Interviewer: One aspartate stands out on this target: it sits on a helix among greasy leucines, a few residues past a pair of arginines. The target is the FAD assembly factor SdhE from Gammaproteobacteria, which helps attach FAD to succinate dehydrogenase. Here are the sequences, each chain numbered straight through from its first residue.

Target, SdhE: MKNLQEKRQRLRWQCRRGMLELDLILQAFFDKNYLTLVPNDQDLFEQLLTYSDQELYSYLIKRQPMTDRAMQALMERISCGG

Starting antibody, heavy and light variable domains: VH: EVKLVESGGGLVQPGGSLTLSCATSGFSFKDSSMYWVRQTPEKRLEWVAYIFFMLDLTYYSDAVKGRFTISRDNAKNTLFLQMSRLKSEDTAVYYCARLEEYDVLYWGQGTSVTVSS VL: DVVMTQTPLSLPVSLGDQASISCRSSQSFVFSNGETNLHWYLQKPGQSPKLLIYKVSNRASGVPDRFSGSGSGTDFTLKISRVEAEDLGVYFCSQRLPGVSITFGGGTKLEIK

Predicted complex (target, then binder):
Amino acid sequence: MKNLQEKRQRLRWQCRRGMLELDLILQAFFDKNYLTLVPNDQDLFEQLLTYSDQELYSYLIKRQPMTDRAMQALMERISCGG
Amino acid sequence: EVKLVESGGGLVQPGGSLTLSCATSGFSFKDSSMYWVRQTPEKRLEWVAYIFFMLDLTYYSDAVKGRFTISRDNAKNTLFLQMSRLKSEDTAVYYCARLEEYDVLYWGQGTSVTVSS
Amino acid sequence: DVVMTQTPLSLPVSLGDQASISCRSSQSFVFSNGETNLHWYLQKPGQSPKLLIYKVSNRASGVPDRFSGSGSGTDFTLKISRVEAEDLGVYFCSQRLPGVSITFGGGTKLEIK
């Protein structure tokens, strides 16, 4: 229980990127959806958080396409608010 | 060639109402998040309101919450600030500002609002 | 709840002097990437604020290299190595707080003696 709560707190903190638009959509998506995602999508979200702020801005805010179809689908879902 | 031009300022009595406009050009307004920021006569800068372009989300500082409304018309590339129940402490130059990367602001020219009897 | 204090409030200089402006935040805000988004704006007389320095030390496009920014944690400094007449005006530091709030320092007026 403690490790799970620590992981959730860490992931939520990682949603705070220092660009307001990213913070808003990432934190909203995380708070609403993360715990109900299937394990594969939870892993994709954690991988998404390792992207640079510039990459996240390009894919989530500017909606530039990417070649990874599973990650593209997750990013589209985040940009739409969940 | 980005332009932000505020208008609609003026002299108004306490308790009055005023609507500010910000005409924009030179960028994709519909894809931009915007602030209103004001500068008091003492030259202090204070954020007033924010509108997020991706969702129907608007935010207000505590000083104006319940009295001011931020809105936008994407077809006309125009941002608005509807102000009601104005107080003397609302006297300021009001700027619209485009939110950029790293939360840097690109500022308009400002429009002056004076609340005085 | 976060206060940004600039000193001095007024900085009279002669042209060619070095100038130094301090910005202190009552709390430190570091994002998950380890960076601090502390910015400096210059408002020249009769004009709106314009970006001068972003993310502590990065000069905006067209800003001469006589301007430099530094600092970390809660203490930040803007330096002008040789003041020119076009540098006169009011300097503001700024930082976004958690949520949508942006806080600004009280301003430092750079003016001729």

What does the starting antibody do there?

Designer: That aspartate is target D23, and light R96 forms a salt bridge with it while also lying against target L20. Around it, heavy Y35, Y50 and L99 cover target L20, heavy CDR-H2 reaches toward target I61 and S79, and light CDR-L1 lies along target R16, R17 and G18. The structures are models, and every verdict on binding here comes from calculation, not from experiment.

Interviewer: The first round pairs heavy Y50H, in CDR-H2, with heavy Y102N, in CDR-H3. True or false: the pair is predicted to make the antibody a weaker binder.

Designer: True, and by a large margin in the predictions, so the baseline stays. Heavy Y50 rests on target L20 and L24; heavy Y102 touches target M19 and hydrogen-bonds to Q54. With both mutations the model finds no reliable placement, so there are no new contacts to compare. Losing two aromatic rings from a greasy area may be the problem, but the pair can't be split.

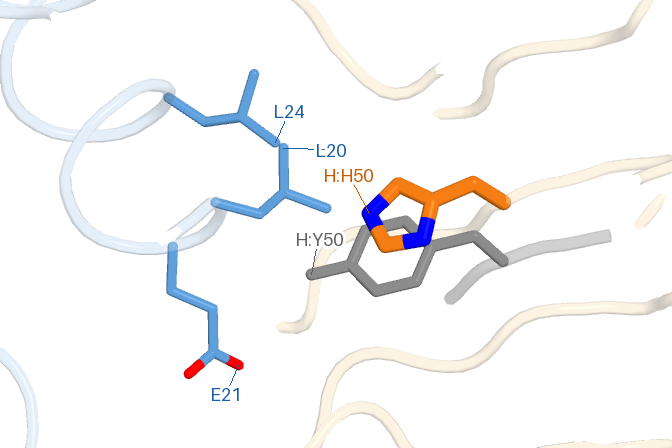
Heavy Y50H, with the old side chain in gray, the new one in orange and target L20, E21 and L24 in blue. In every panel, a dashed line is a polar contact in that particular model; the text follows the consensus of the predictions, so the two can differ.

Interviewer: Next come two CDR-L1 mutations, light F29W and light F31D. Does predicted binding rise?

Designer: No, it stays flat in the predictions, and the baseline is unchanged. Light F29 only grazes target R16, and W29 does the same. Light F31 covers target R16, R17 and G18; D31 keeps the last two but sits near target D53, another acid. A plausible reading is that an acid beside arginines gains about what it loses near D53.

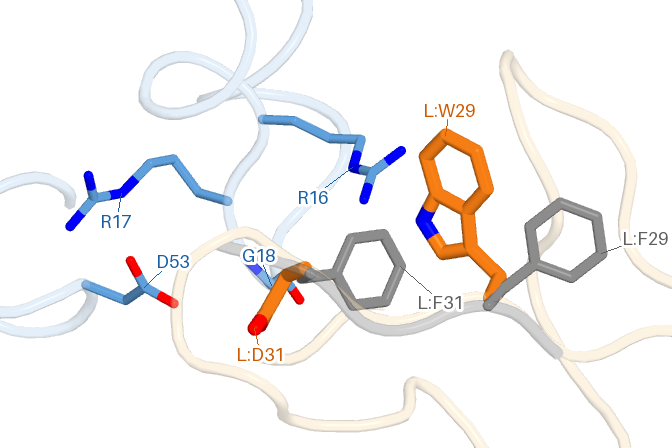
Light F29W and F31D beside target R16, R17, G18 and D53.

Interviewer: Now light F31D alone. Is it expected to weaken or strengthen binding to the target?

Designer: Neither; predicted binding holds steady, and the baseline remains. D31 again touches target R17 and G18, with target D53 close by. The same trade-off in charge could explain it.

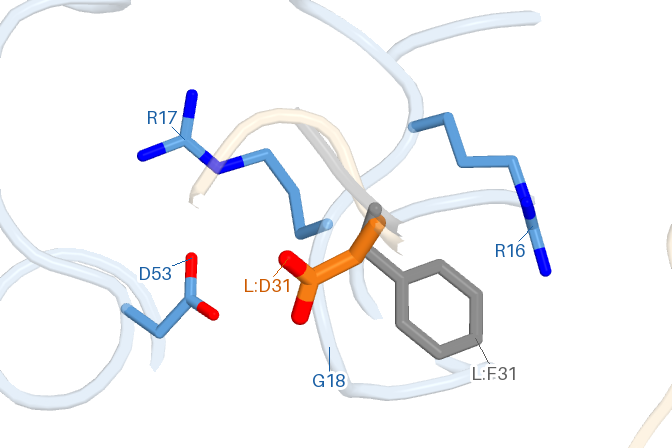
Light F31D on its own, near target R16, R17, G18 and D53.

Interviewer: Moving to the tip of CDR-H2, this round joins heavy M54L and heavy L55G. Is the double mutant expected to keep, gain or lose binding?

Designer: It is likely to lose binding, and heavily, so neither mutation is carried forward. Heavy M54 lies against target I61 and S79, while heavy L55 makes slight contact with target C80 and G81. The model can't place the double mutant dependably. Glycine has no side chain to offer a greasy surface, which makes L55G a suspect, but this round doesn't separate the two.

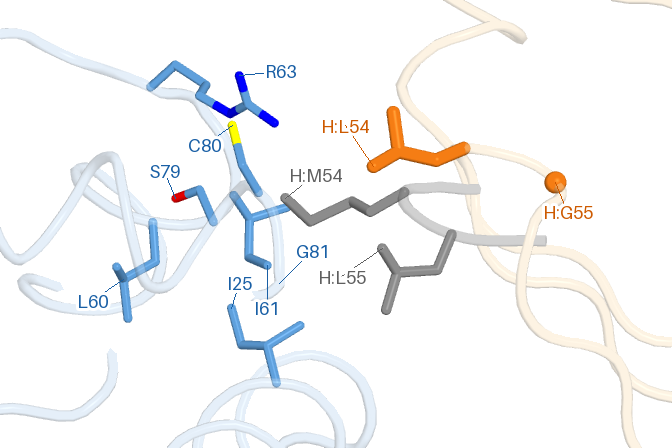
Heavy M54L and L55G facing target I61, R63, S79, C80 and G81.

Interviewer: Back to CDR-L1, with light F29D and light F31D together. Does this variant still hold the target as well as before, by prediction?

Designer: Yes, and better: predicted binding improves, and both mutations join the baseline. D29 forms a salt bridge with target R16, where F29 has only a glancing contact. The side chain of D31 hydrogen-bonds to the backbone of target G18, though target D53 is still nearby. Since F31D alone changes little, the gain seems to need D29, probably through its charge opposite R16. F29D alone is untested.

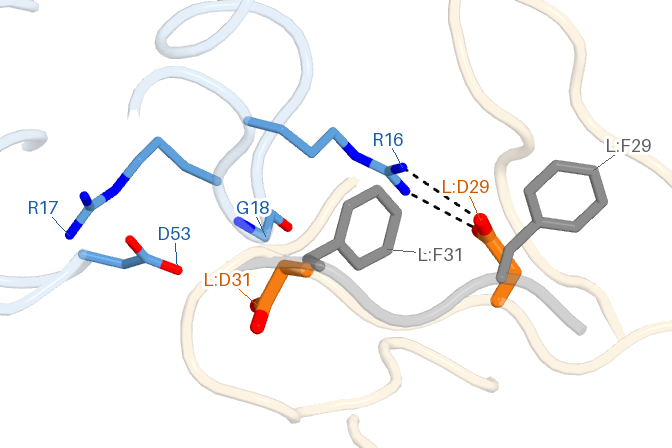
Light F29D and F31D beside target R16, R17, G18 and D53.

Interviewer: Light R96, in CDR-L3, is the partner of target D23. After light R96G, does predicted binding go down?

Designer: Yes, it drops sharply in the predictions, and the baseline keeps R96. The arginine bridges to target D23 and lies on target L20, at the cost of sitting near target R16. Glycine leaves only a faint contact with R16. The likely reason is the loss of both the charge and the bulk.

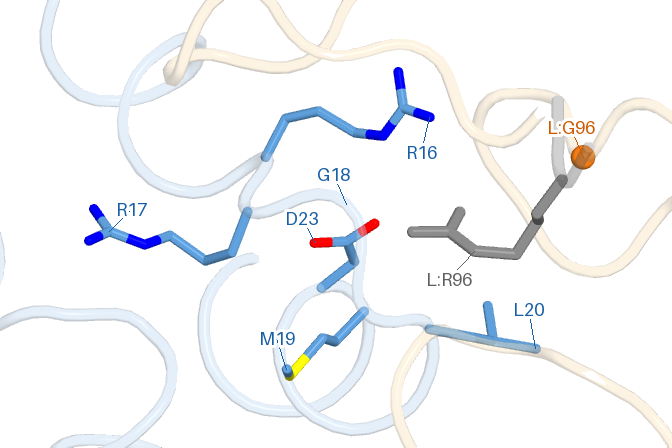
Light R96G, with target R16, L20 and D23 around it.

Interviewer: The same position takes an aromatic next: light R96F. True or false: it is predicted to make the antibody a weaker binder.

Designer: True, much weaker by prediction, so R96 stays. F96 only skims target L20 and can't pair with target D23, and light S32 loses its touch on target Q14. Size without positive charge doesn't seem to be enough here.

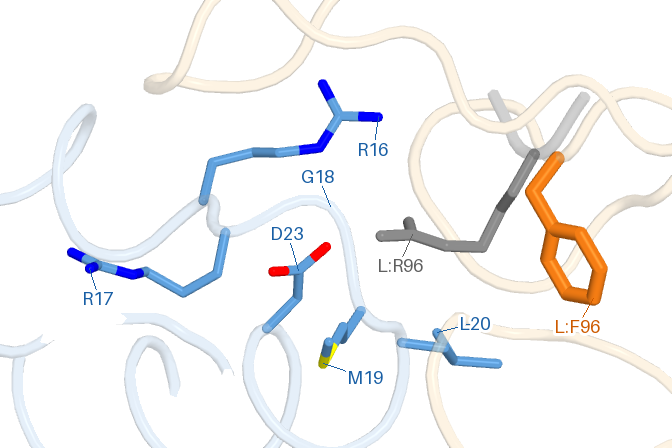
Light R96F near target L20 and D23.

Interviewer: Light R96K keeps the positive charge, and it arrives with heavy Y50K. Does predicted binding rise?

Designer: No, it falls a long way in the predictions, and the baseline stands. Heavy Y50 normally covers target L20 and L24, and the model gives no trustworthy position for either lysine. A charged lysine in place of tyrosine suits those leucines poorly, which may contribute. What R96K does alone remains unknown.

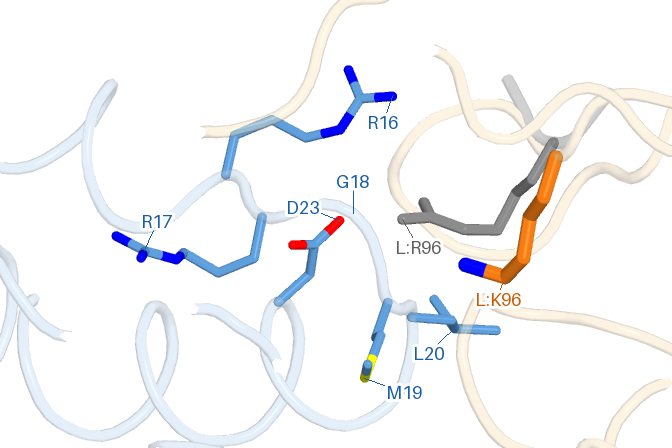
Light R96K laid onto the earlier design's pose, near target R16, L20 and D23.

Interviewer: This round combines heavy L55Y in CDR-H2 with light D31N in CDR-L1. Are they expected to weaken or strengthen binding?

Designer: Weaken: the predictions put the pair plainly behind the baseline, which stays. Y55 gains contact with target C80 and G81, plus a hydrogen bond to the backbone of G81. N31 shifts its hydrogen bond from the backbone of target G18 to that of R17 and lets go of G18. Asparagine also lacks the negative charge that suits two arginines, a possible reason, though the pair hides which mutation costs more.

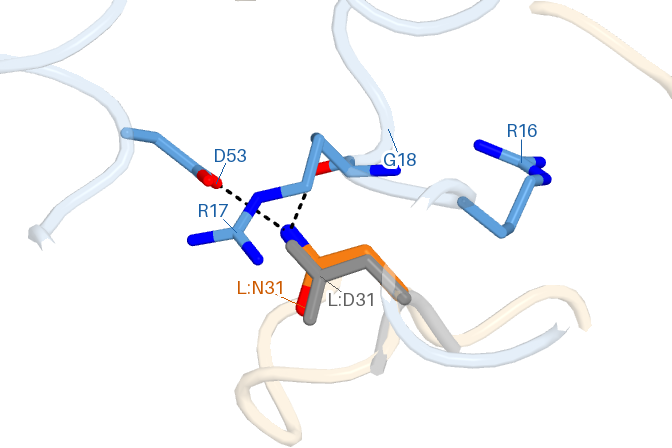
Light D31N beside target R16, R17, G18 and D53.

Interviewer: Light D31E keeps the acid and lengthens it. Is it expected to keep, gain or lose binding?

Designer: It is likely to lose binding, by a lot, and D31 stays in the baseline. On paper E31 looks good: it forms a salt bridge with target R16 and keeps its contacts with R17 and G18. It also comes close to target D23, a like charge, and heavy F52 loses target I25. That repulsion may hurt, but the contacts don't really explain so large a drop.

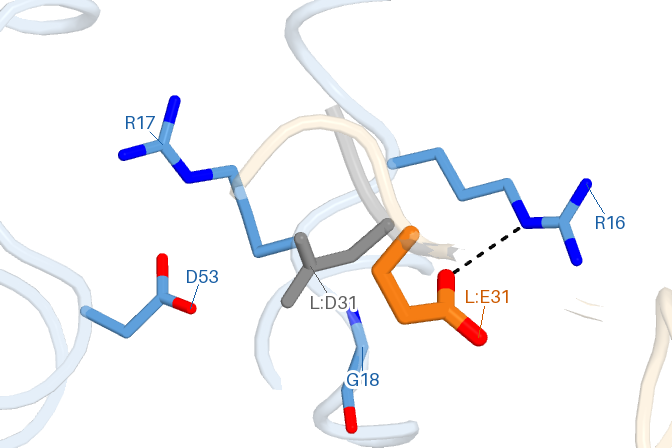
Light D31E among target R16, R17, G18 and D53.

Interviewer: Heavy L57, in CDR-H2, has no steady contact with the target. Does the heavy L57W variant hold on as well as before, by prediction?

Designer: Yes, and better: predicted binding rises, and W57 enters the baseline. The tryptophan covers target L24, I25, A28 and G81, where leucine reaches nothing steadily. A large aromatic side chain filling a greasy patch is the probable reason. Some CDR-H3 contacts slip away, including heavy Y102 on target M19, without cancelling the gain.

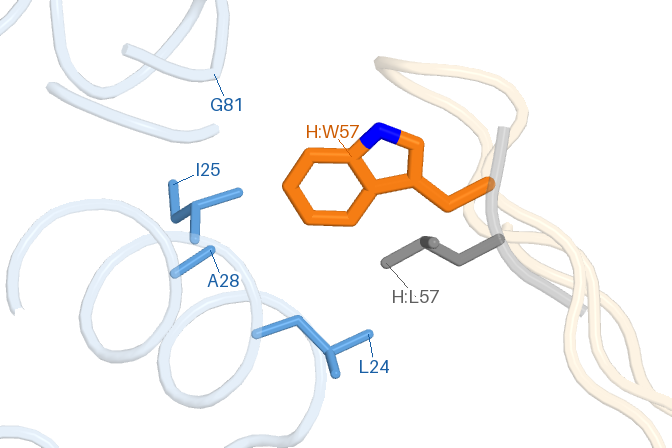
Heavy L57W against target L24, I25, A28 and G81.

Interviewer: Two CDR-H3 mutations follow, heavy E101R and heavy D103E. After both, does predicted binding go down?

Designer: Yes, it goes down in the predictions, and neither is kept. Heavy E101 has no steady contact in this baseline; R101 meets target Y57 but sits near target K62. Heavy D103 touches target M19 and L20 and hydrogen-bonds to the backbone of L20. E103 keeps all that and adds contacts, yet comes near target D23. Like charges at both places could explain the loss, though the two mutations can't be told apart.

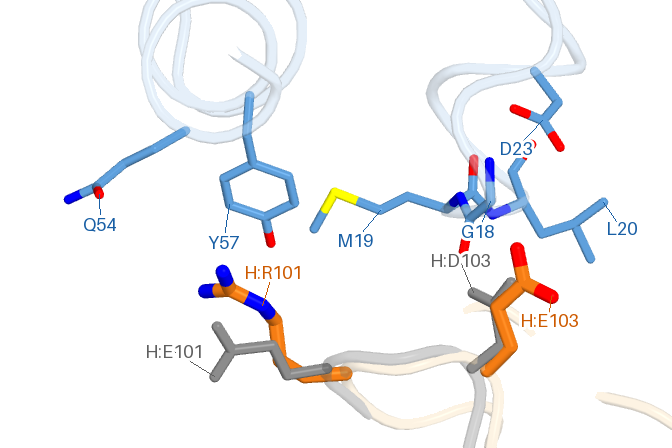
Heavy E101R and D103E near target M19, L20, D23 and Y57.

Interviewer: Now heavy Y50R with light S32Y in CDR-L1. True or false: the pair is predicted to weaken binding.

Designer: True, and severely by prediction; the baseline is untouched. Light S32 sits against target W13 and Q14, and both its backbone and its side chain hydrogen-bond to the backbone of target R16. Again the model offers no dependable placement. Bulky tyrosine may not fit where small serine does, and arginine is a poor match for target L20 and L24, but the blame can't be divided.

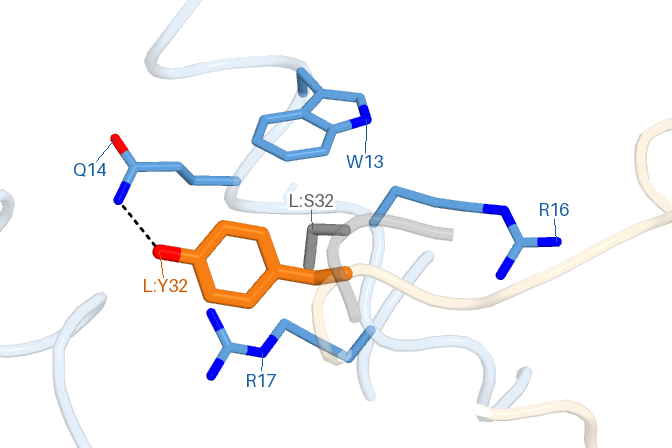
Light S32Y near target W13, Q14, R16 and R17.

Interviewer: Heavy F53N, in CDR-H2, swaps an aromatic for a small polar residue. Does predicted binding rise?

Designer: No, it falls in the predictions, and F53 stays. The phenylalanine lies against target E21 and I61; asparagine has only weak contact with either. The smaller, polar side chain probably covers I61 less well.

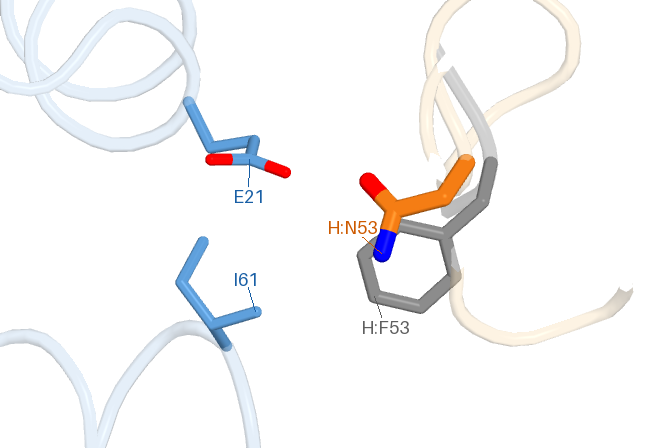
Heavy F53N beside target E21 and I61.

Interviewer: Light D31F puts back the starting residue at 31 while D29 stays. Is it expected to weaken or strengthen binding?

Designer: Weaken, by a plain margin in the predictions, so D31 stays. F31 touches the same target residues, R16, R17 and G18, but has no negative charge to offer the arginines, which may be why. Elsewhere heavy D103 loses target M19 and L20. With D29 present, then, aspartate is favored at 31.

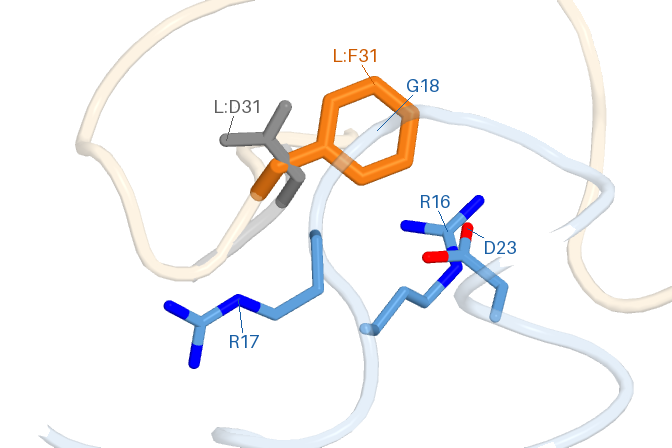
Light D31F beside target R16, R17, G18 and D23.

Interviewer: Heavy M54L returns, this time alone. Is it expected to keep, gain or lose binding?

Designer: It is likely to gain binding, and L54 joins the baseline. Leucine stays on target I61 and trades S79 for R63. One greasy side chain replaces another, so the contacts don't clearly say why it helps. The result does shift suspicion for the earlier double mutant toward L55G, although the baseline differs now.

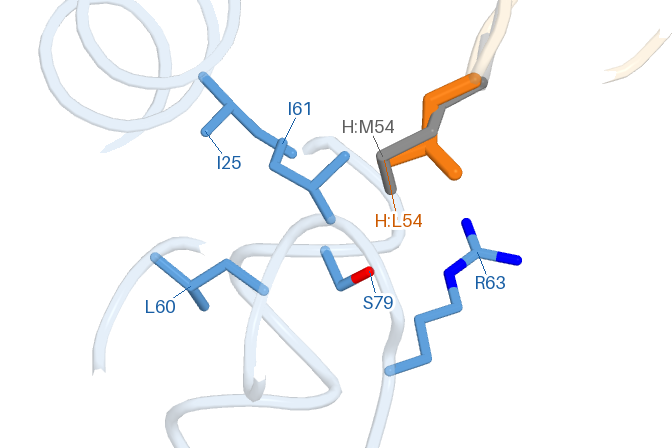
Heavy M54L near target I61, R63 and S79.

Interviewer: Heavy W57Y tries a smaller aromatic at 57. Does it hold the target as well as before, by prediction?

Designer: No, it holds on far less well in the predictions, and W57 stays. Tyrosine makes no steady contact, giving up target L24, A28 and G81, and heavy L54 and L55 lose their contacts too. Being aromatic isn't enough; the size of tryptophan seems to matter.

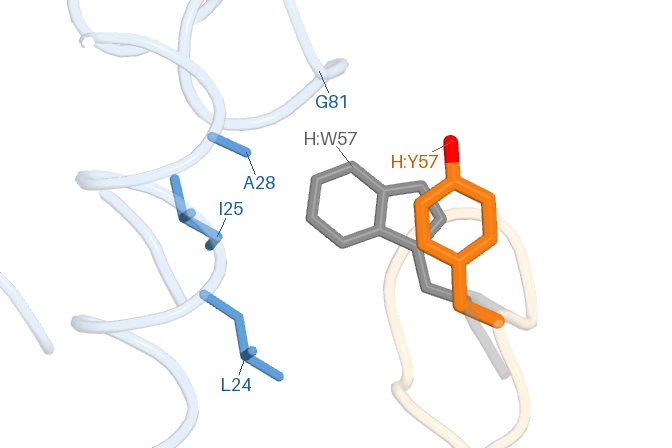
Heavy W57Y facing target L24, I25, A28 and G81.

Interviewer: Which design stands as the overall best?

Designer: The baseline with light F29D and F31D plus heavy L57W and M54L. It is predicted to bind much more strongly than the starting antibody, though whether it really binds is unknown.

Final antibody, heavy and light variable domains: VH: EVKLVESGGGLVQPGGSLTLSCATSGFSFKDSSMYWVRQTPEKRLEWVAYIFFLLDWTYYSDAVKGRFTISRDNAKNTLFLQMSRLKSEDTAVYYCARLEEYDVLYWGQGTSVTVSS VL: DVVMTQTPLSLPVSLGDQASISCRSSQSDVDSNGETNLHWYLQKPGQSPKLLIYKVSNRASGVPDRFSGSGSGTDFTLKISRVEAEDLGVYFCSQRLPGVSITFGGGTKLEIK

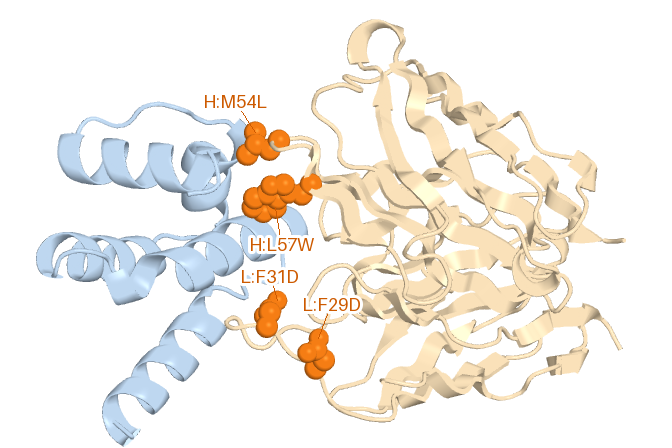
The whole final complex, with the target in pale blue, the antibody in pale orange and the side chains that differ from the start as orange spheres.

Interviewer: So what does this target want from a binder?

Designer: The predictions favor three things. First, a greasy heavy-chain face over target L20, L24, A28 and I61: tryptophan at 57, phenylalanine at 53 and leucine at 54. Tyrosine at 50 looks worth keeping, since histidine, lysine and arginine all coincide with large losses, but always alongside another mutation. Glycine at 55 is suspect for the same uncertain reason.

Second, acids in light CDR-L1 facing target R16 and R17. Aspartate at 29 and 31 works as a pair; at 31, glutamate and phenylalanine both do worse once D29 is there, so length matters as well as charge. Small S32 beside them also looks best left alone.

Third, arginine at light 96, which answers target D23 and covers L20 at once. Glycine and phenylalanine both fail there by prediction, and lysine is unresolved.

What to avoid is a small or polar residue where the heavy chain covers greasy surface, and probably a new charge placed near its like, such as an acid by target D23 or a base by target K62. And an added contact is no guarantee: light D31E gains a salt bridge and is still predicted to bind far worse.